# Fitting a minibinder to a Bacillaceae lipoprotein

How can a small protein cover a hydrophobic patch bordered by charges of both signs? This site on a Bacillaceae lipoprotein poses that problem, with valine, methionine and leucine side chains lying among acidic and basic ones.

The target sequence is: MKKITNNLLAFSAVLMLSACGADSEAEIVMDAQIEQQSTKPYHGVASNTDQNDVDIHLQSAVVVYADNAGYYLRQTINHLESIAPLFEDDTLGEHEVKAIQRVIIYIKEKSVDFMAQERPMEFDGFHNINLSLLTEIDALERVLDNMETPISPLQIQNARVYYENSVISHQQLEMEYQSLAEELGFY

The 63-residue binder starts as: MSPDLQERFRRMFRILFEIIRKFGLTSFYEFFKRFRDPYFRRVFKEEGFSDEDIELFFRFLFR

Backbone model:
């Protein structure tokens, strides 16, 4: 097993730092969209109507998780969109492959941070869709890691398919978030 | 959840990504179906996780 966990941990830490610039640009775009639909300040407080102490505690935990999920959605879509132009042409150079790989590692690290928290039951469906997204992200990474120079058009098309599937899975994740926001009063 | 448990789960998620890659799994559901596979569990155990840690992680992941 050449991929030793020590190498993975060091690899992840280095690439997270390298991805900070892309994160800030993606964050700006998603912040405007998410702020219009953010539920934390508006719904966590306003939705407490029926069961005082228990409902306040449960609603607070759900609101915290929903806020974290919204931020996670913003980070991941902005990074996915940042690499979209690289798949528009039938050419892909080594520099572009490395740029895509850095984005993928960033997304996987953010997913680890997001998933390693207590999940309210309401978000089990969101969690499952997120696992589907990460499956597509892993498939994309696998294709990129196996590319050899000269990079063939077939390899590029395979990568494009998994990228497009990742975008679709993220759209499903966003739809689930919006459905939860409506159901739970997060507007 | 305690900070120690949260950090253990972060490490276990990273190991899970390695298992998916190493064994060519096509979904997290395939990992769930093979939860008791001794090769998967060995990867976690080599990193210092007990059987109890692994059980707790899987319930957390697939609840």
């Amino acid at each position: 097993m050449k991929k030793i966990t020590n190498n993975l941990l060091a690899f992840s830490a280095v690439l997270m730092l390298s991805a900070c610039g892309a994160d800030s640009e993606a964050e700006i775009v998603m912040d405007a969209q998410i702020e219009q639909q953010s539920t934390k300040p508006y719904h966590g407080v306003a939705s407490n109507t029926d069961q005082n102490d228990v409902d306040i505690h449960l609603q607070s935990a759900v609101v915290v998780y929903a806020d974290n999920a919204g931020y996670y959605l913003r980070q991941t879509i902005n990074h996915l969109e940042s690499i979209a132009p690289l798949f528009e042409d039938d050419t892909l150079g080594e520099h572009e492959v490395k740029a895509i790989q850095r984005v993928i590692i960033y997304i996987k690290e953010k997913s680890v941070d997001f998933m390693a928290q207590e999940r309210p039951m309401e978000f089990d469906g969101f969690h499952n869709i997120n696992l589907s997204l990460l499956t597509e992200i892993d498939a994309l990474e696998r294709v990129l890691d196996n590319m050899e120079t000269p990079i063939s058009p077939l390899q590029i098309q395979n990568a494009r398919v998994y990228y497009e599937n990742s975008v679709i899975s993220h759209q499903q994740l966003e739809m689930e978030y919006q459905s939860l926001a409506e159901e739970l009063g997060f507007y | 959840m305690s900070p120690d448990l949260q950090e253990r789960f972060r490490r276990m998620f990273r190991i899970l990504f390695e298992i998916i890659r190493k064994f060519g799994l096509t979904s997290f559901y395939e990992f769930f179906k093979r939860f008791r596979d001794p090769y998967f569990r060995r990867v976690f155990k080599e990193e210092g996780f007990s059987d109890e840690d692994i059980e707790l992680f899987f319930r957390f992941l697939f609840r």

All structures and outcomes here are computational predictions, untested by experiment. Residues numbered above 100 belong to the target, and the others named belong to the binder. Each design modifies the best so far, called the baseline.

## The first helix and the leucine patch

What happens with Arg14 to Lys and Phe28 to Ile? Binder Arg14 pairs with target Glu109 and touches Val112, while Phe28 rests against Leu131 and Leu134. The calculation strongly disfavors this design. Lys14 makes no lasting contact and Ile28 reaches only Leu131, so either the lost salt bridge or the reduced packing could be responsible.

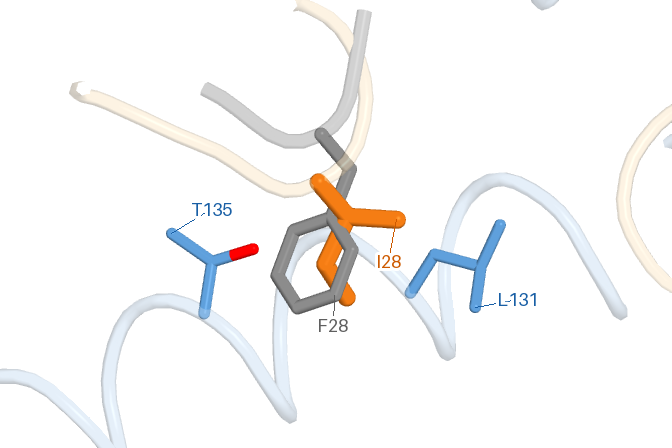
Phe28 to Ile near target Leu131 and Thr135, with the old side chain gray, the new one orange and target residues blue. Here and below, any dashes link polar atoms that lie close in one sampled model; a bond that most other predictions lack is treated as absent in the text.

How does Arg21 to Lys fare alone? The arginine forms salt bridges with Glu141 and Asp145 and lies against Asp138 and the positive Arg142. The substitution is predicted to strengthen binding and joins the baseline. Lys21 only grazes Arg142, and the binder shifts, bringing Phe17 onto Asp138. Less crowding between positive groups may outweigh the lost bridges.

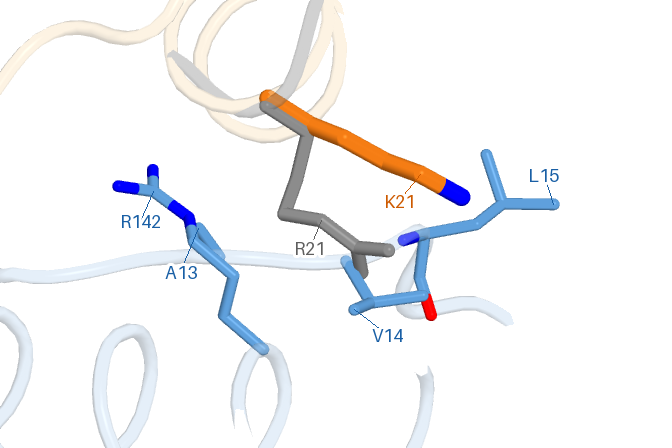
Arg21 to Lys beside target Arg142.

What about Arg8 to Leu, Arg10 to Lys and Phe13 to Tyr? Arg8 has no regular target partner, Arg10 meets Val112 and Asp113, and Phe13 covers Val112, Met115 and Ala116. Predicted binding weakens greatly. Lys10 keeps the Asp113 salt bridge and adds Ala116, which Tyr13 releases. Elsewhere Phe28 leaves Leu134, a possible cost that cannot be traced to one substitution.

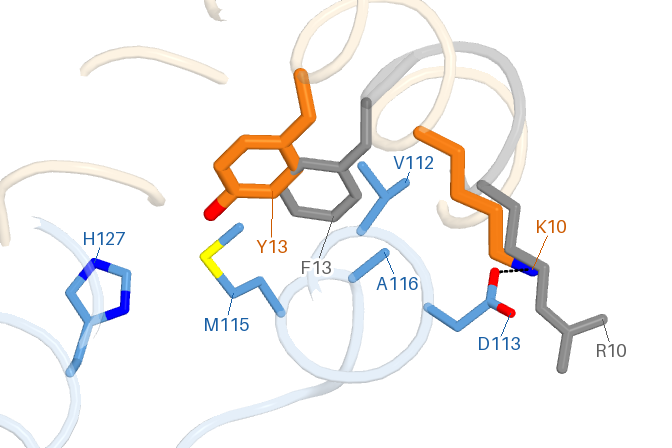
Arg10 to Lys and Phe13 to Tyr near target Val112, Asp113, Met115 and Ala116.

Where do Leu25 to Ile and Phe28 to Trp lead? The Leu25 backbone hydrogen-bonds to Arg142, and Phe28 spans the two target leucines. This design is disfavored by the calculation. Ile25 loses contact, while Trp28 touches Leu131 and Thr135 and hydrogen-bonds to the Leu131 backbone. That bond may not repay the losses at Leu134 and Arg142.

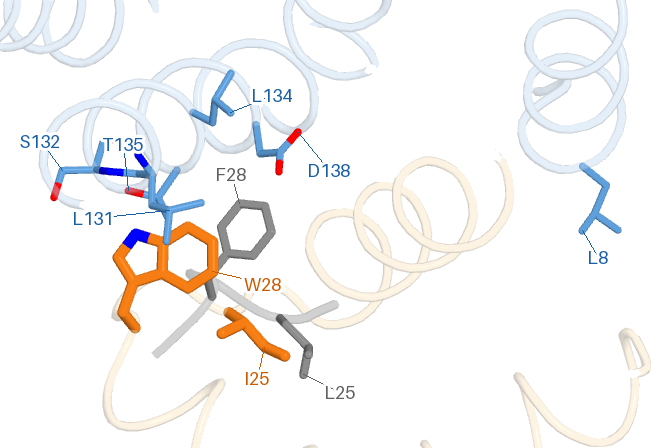
Phe28 to Trp and Leu25 to Ile near target Leu131, Leu134 and Thr135.

And Thr26 to Val with Phe28 to Leu? Thr26 brushes Thr135, near where Phe28 covers Leu131 and Leu134. The pair is predicted to weaken binding. Val26 still brushes Thr135, but Leu28 exchanges Leu134 for Asn128, suggesting poorer coverage of the hydrophobic patch.

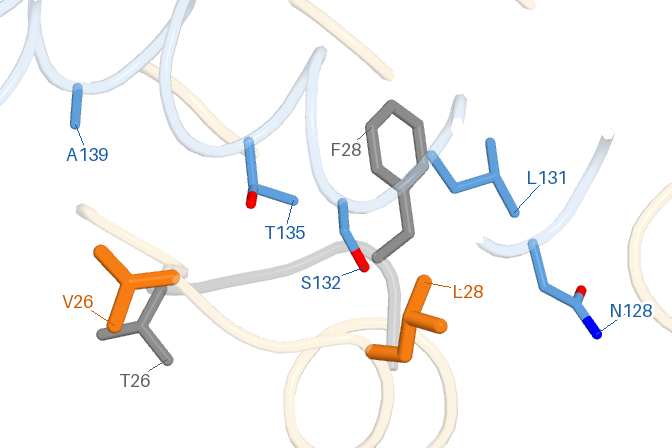
Phe28 to Leu and Thr26 to Val near target Asn128, Leu131 and Thr135.

What follows from Arg14 to Tyr and Lys21 to Asp? Arg14 contacts Glu109 and Val112, and Lys21 skims Arg142. The design is heavily disfavored by the calculation. Tyr14 retains only Val112, while Asp21 pairs with Arg142 but sits near the negative Asp138. That repulsion and the missing Glu109 bridge may both contribute.

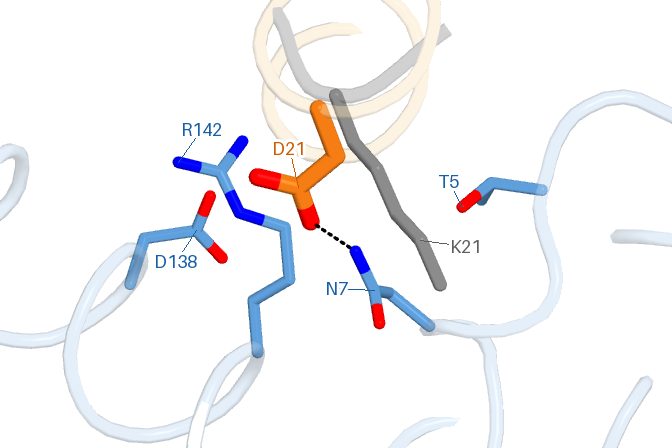
Lys21 to Asp with target Asp138 and Arg142.

How does the site respond to Phe17 to Met and Phe28 to Leu? Phe17 lies against Lys108, Val112, Leu134 and Asp138, and Phe28 against both leucines. Modelled binding weakens. Met17 gives up Asp138, and Leu28 again trades Leu134 for Asn128. Flexible aliphatic chains probably fill this surface less well than broad rings.

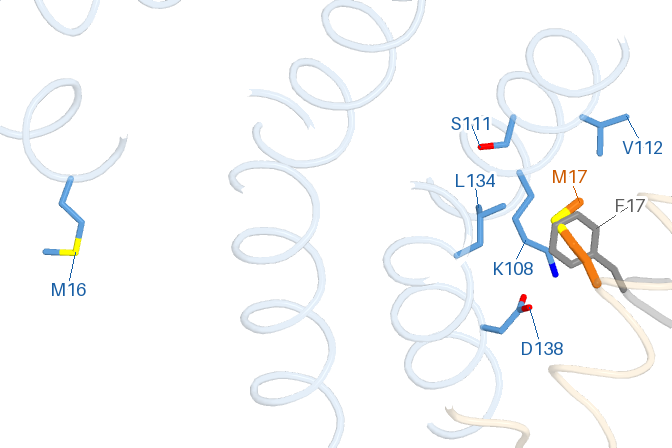
Phe17 to Met among target Lys108, Val112, Leu134 and Asp138.

## The rim and the binder's ends

What comes of Met1 to Lys, Gly24 to Asp and Phe62 to Trp? Met1 rests on Gln117 and Glu118, while Gly24 and Phe62 lightly touch Arg142 and Leu131, respectively. Binding is predicted to weaken sharply. Asp24 gains a salt bridge to Arg142, but neither Lys1 nor Trp62 stays on the target, so the cost may lie at the chain ends.

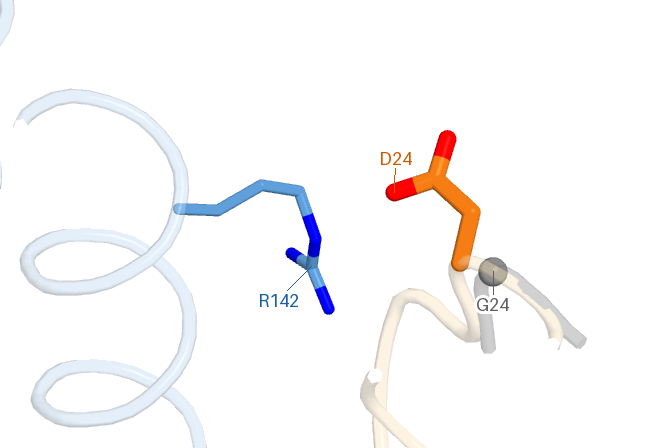
Gly24 to Asp beside target Arg142.

How do Phe13 to Tyr, Phe32 to Lys and Phe44 to Tyr fare together? Only Phe13 consistently touches the target, at Val112, Met115 and Ala116. The calculation favors this design, and all three substitutions enter the baseline. Tyr13 keeps Val112 and Met115, and the other two remain off the interface. The contacts do not explain the gain.

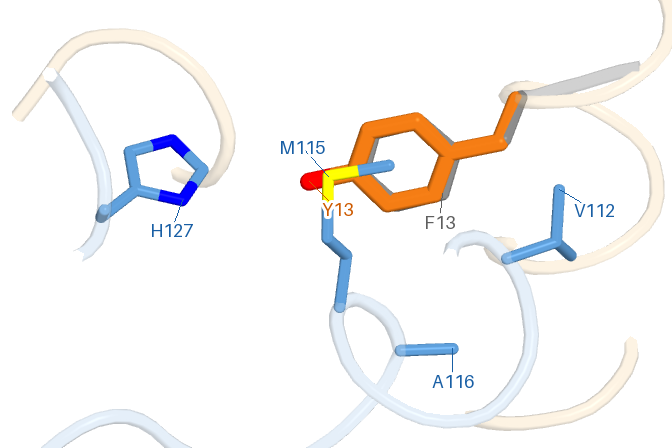
Phe13 to Tyr near target Val112, Met115, Ala116 and His127.

What about Phe9 to Lys, Ser27 to Gly and Arg63 to His? Phe9 grazes Ala116 and Ser27 grazes Thr135. Arg63 pairs with Asp124 and hydrogen-bonds to the backbone of the similarly charged Arg119. Computed binding is much weaker. Lys9 settles against Ala116 and Gly27 still grazes Thr135, but His63 merely brushes Arg119, Asp124 and Asn128. Losing the arginine's polar bonds plausibly contributes.

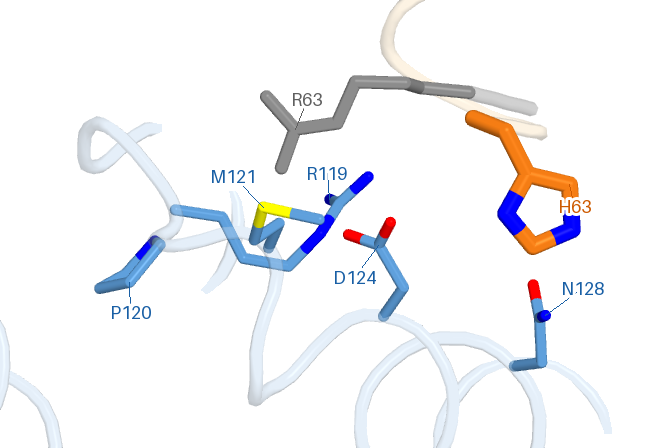
Arg63 to His near target Arg119, Asp124 and Asn128.

What if Gly24 to Asp comes with Leu61 to Ala? Gly24 skims Arg142, while Leu61 leans on Leu131 and hydrogen-bonds through its backbone to His127. The pair is predicted to strengthen binding, and both are carried forward. Asp24 bridges to Arg142, and Ala61 keeps the backbone bond. As the binder shifts, Phe62 settles onto Leu131 and the Ile20 backbone bonds to Arg142. Better engagement of that arginine may help, although neither substitution is tested alone.

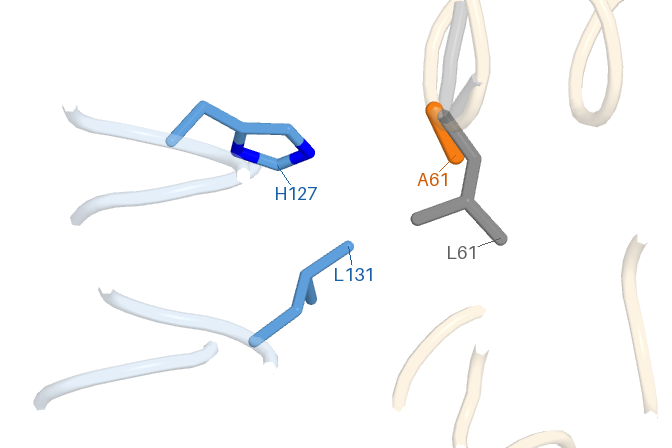
Leu61 to Ala beside target His127 and Leu131.

## The aromatic side chains and their neighbors

What does Phe28 to Leu do by itself? In this baseline the ring touches Leu131, Leu134 and Thr135. The calculation disfavors the substitution. Leu28 retains only Leu131, and the Ile20 bond to Arg142 disappears. This isolated change supports the idea that the ring is needed to span the patch.

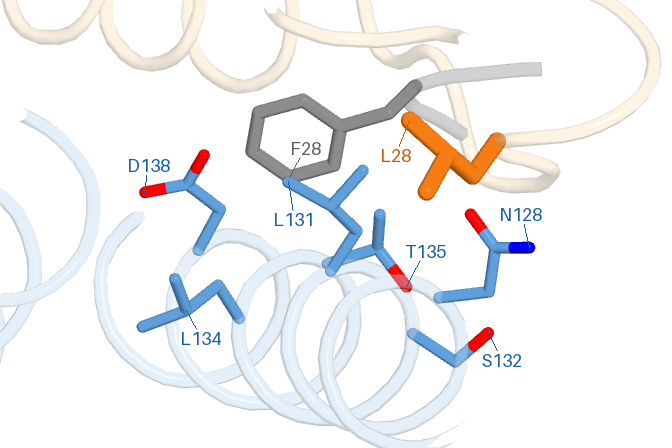
Phe28 to Leu near target Leu131, Leu134 and Thr135.

Does the answer change when Arg10 to Lys and Leu25 to Ile accompany Phe28 to Leu? Arg10 meets Val112 and Asp113, Leu25 now just brushes Arg142, and Phe28 covers its patch. Predicted binding is again weaker than the baseline's. Lys10 preserves the salt bridge, Ile25 loses contact, and Leu28 sits on Asn128 and Leu131. The missing ring is probably part of the cost.

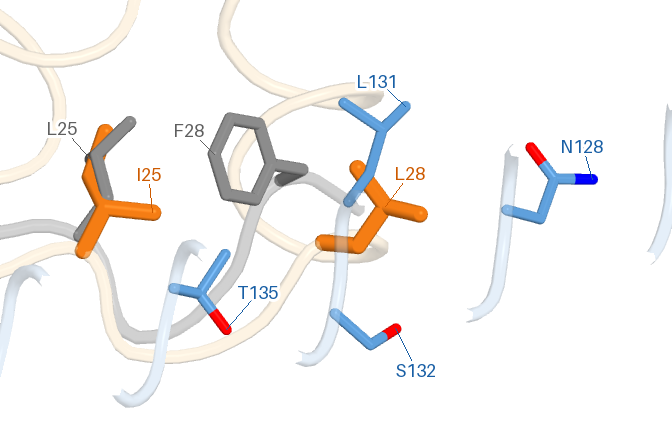
Phe28 to Leu and Leu25 to Ile near target Asn128, Leu131 and Thr135.

How about Phe9 to Gln, where the ring makes only glancing contact with Ala116? It is disfavored by the calculation. Gln9 rests against Ala116, but the binder moves and Phe60 leaves Met115. Phe9 may act indirectly, perhaps by supporting the binder's own packing.

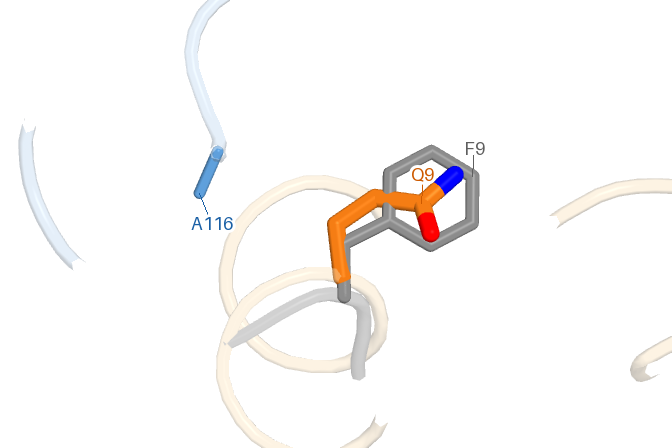
Phe9 to Gln beside target Ala116.

What results from Arg10 to Lys, Thr26 to Val and Arg59 to Gln? Arg10 contacts Val112 and Asp113, Thr26 skims Thr135, and Arg59 has no lasting target partner. Predicted binding is essentially unchanged, so the baseline stays. Lys10 keeps both partners and adds Ala116, while Val26 and Gln59 behave like their predecessors. These substitutions seem to preserve what matters.

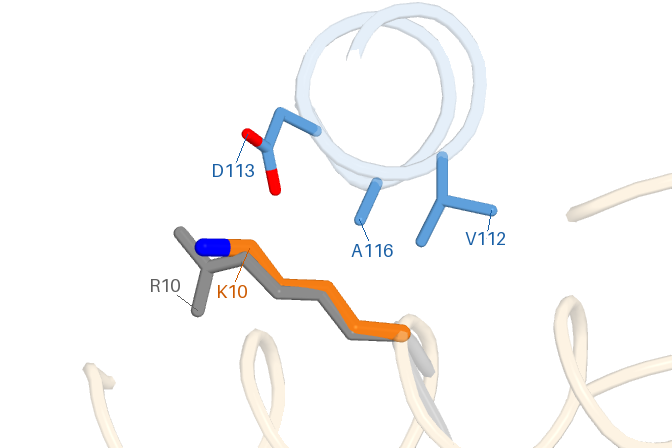
Arg10 to Lys near target Val112, Asp113 and Ala116.

Where do Phe17 to Leu, Ile20 to Thr and Lys21 to Arg lead? Phe17 touches Lys108, Val112, Leu134 and Asp138, the Ile20 backbone bonds to Arg142, and Lys21 now pairs with Glu141 and Asp145. The combination is predicted to weaken binding. Leu17 keeps only Lys108, Thr20 just grazes Asp138 and Arg142, and Arg21 retains both bridges but approaches the positive Lys108. Lost packing, the lost bond and repulsion could all contribute.

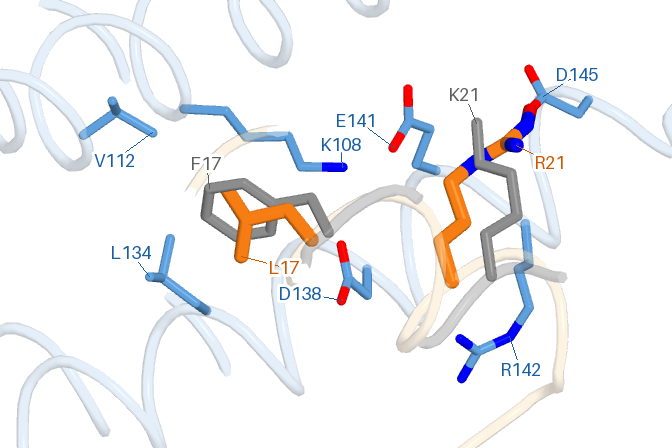
Lys21 to Arg and Phe17 to Leu among target Lys108, Val112, Leu134, Glu141 and Asp145.

## The whole interface

The best design combines Phe13 to Tyr, Arg21 to Lys, Gly24 to Asp, Phe32 to Lys, Phe44 to Tyr and Leu61 to Ala. The calculation strongly favors it over the start and models its interface confidently.

Its sequence is: MSPDLQERFRRMYRILFEIIKKFDLTSFYEFKKRFRDPYFRRVYKEEGFSDEDIELFFRFAFR

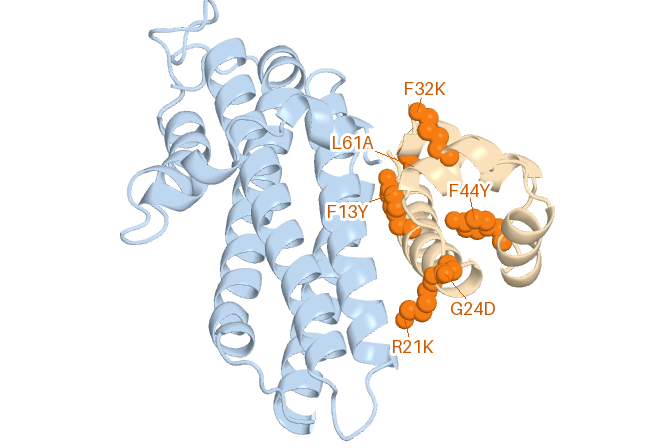
The final complex, with the target pale blue, the binder pale orange and side chains that differ from the start as orange spheres.

The predictions favor aromatic coverage of the target's hydrophobic center. The clearest case is Phe28 across Leu131 and Leu134: leucine is disfavored alone, as are combinations containing isoleucine or tryptophan. Phe17 links Val112 to Leu134 and appears worth keeping, while Tyr13 and Phe60 cover Met115. Phe9 is preferred to glutamine despite its slight contact.

Around the rim, the predictions favor lysine over arginine at position 21, near Glu141 and Asp145. The best design also pairs Asp24 with Arg142, Arg63 with Asp124, and Arg10 with Asp113, where lysine seems tolerated too. Position 61 bonds through its backbone and can be small. Combinations that shrink the central rings, remove the Arg14 or Arg63 salt bridges, or put an acid beside Asp138 are predicted to weaken binding.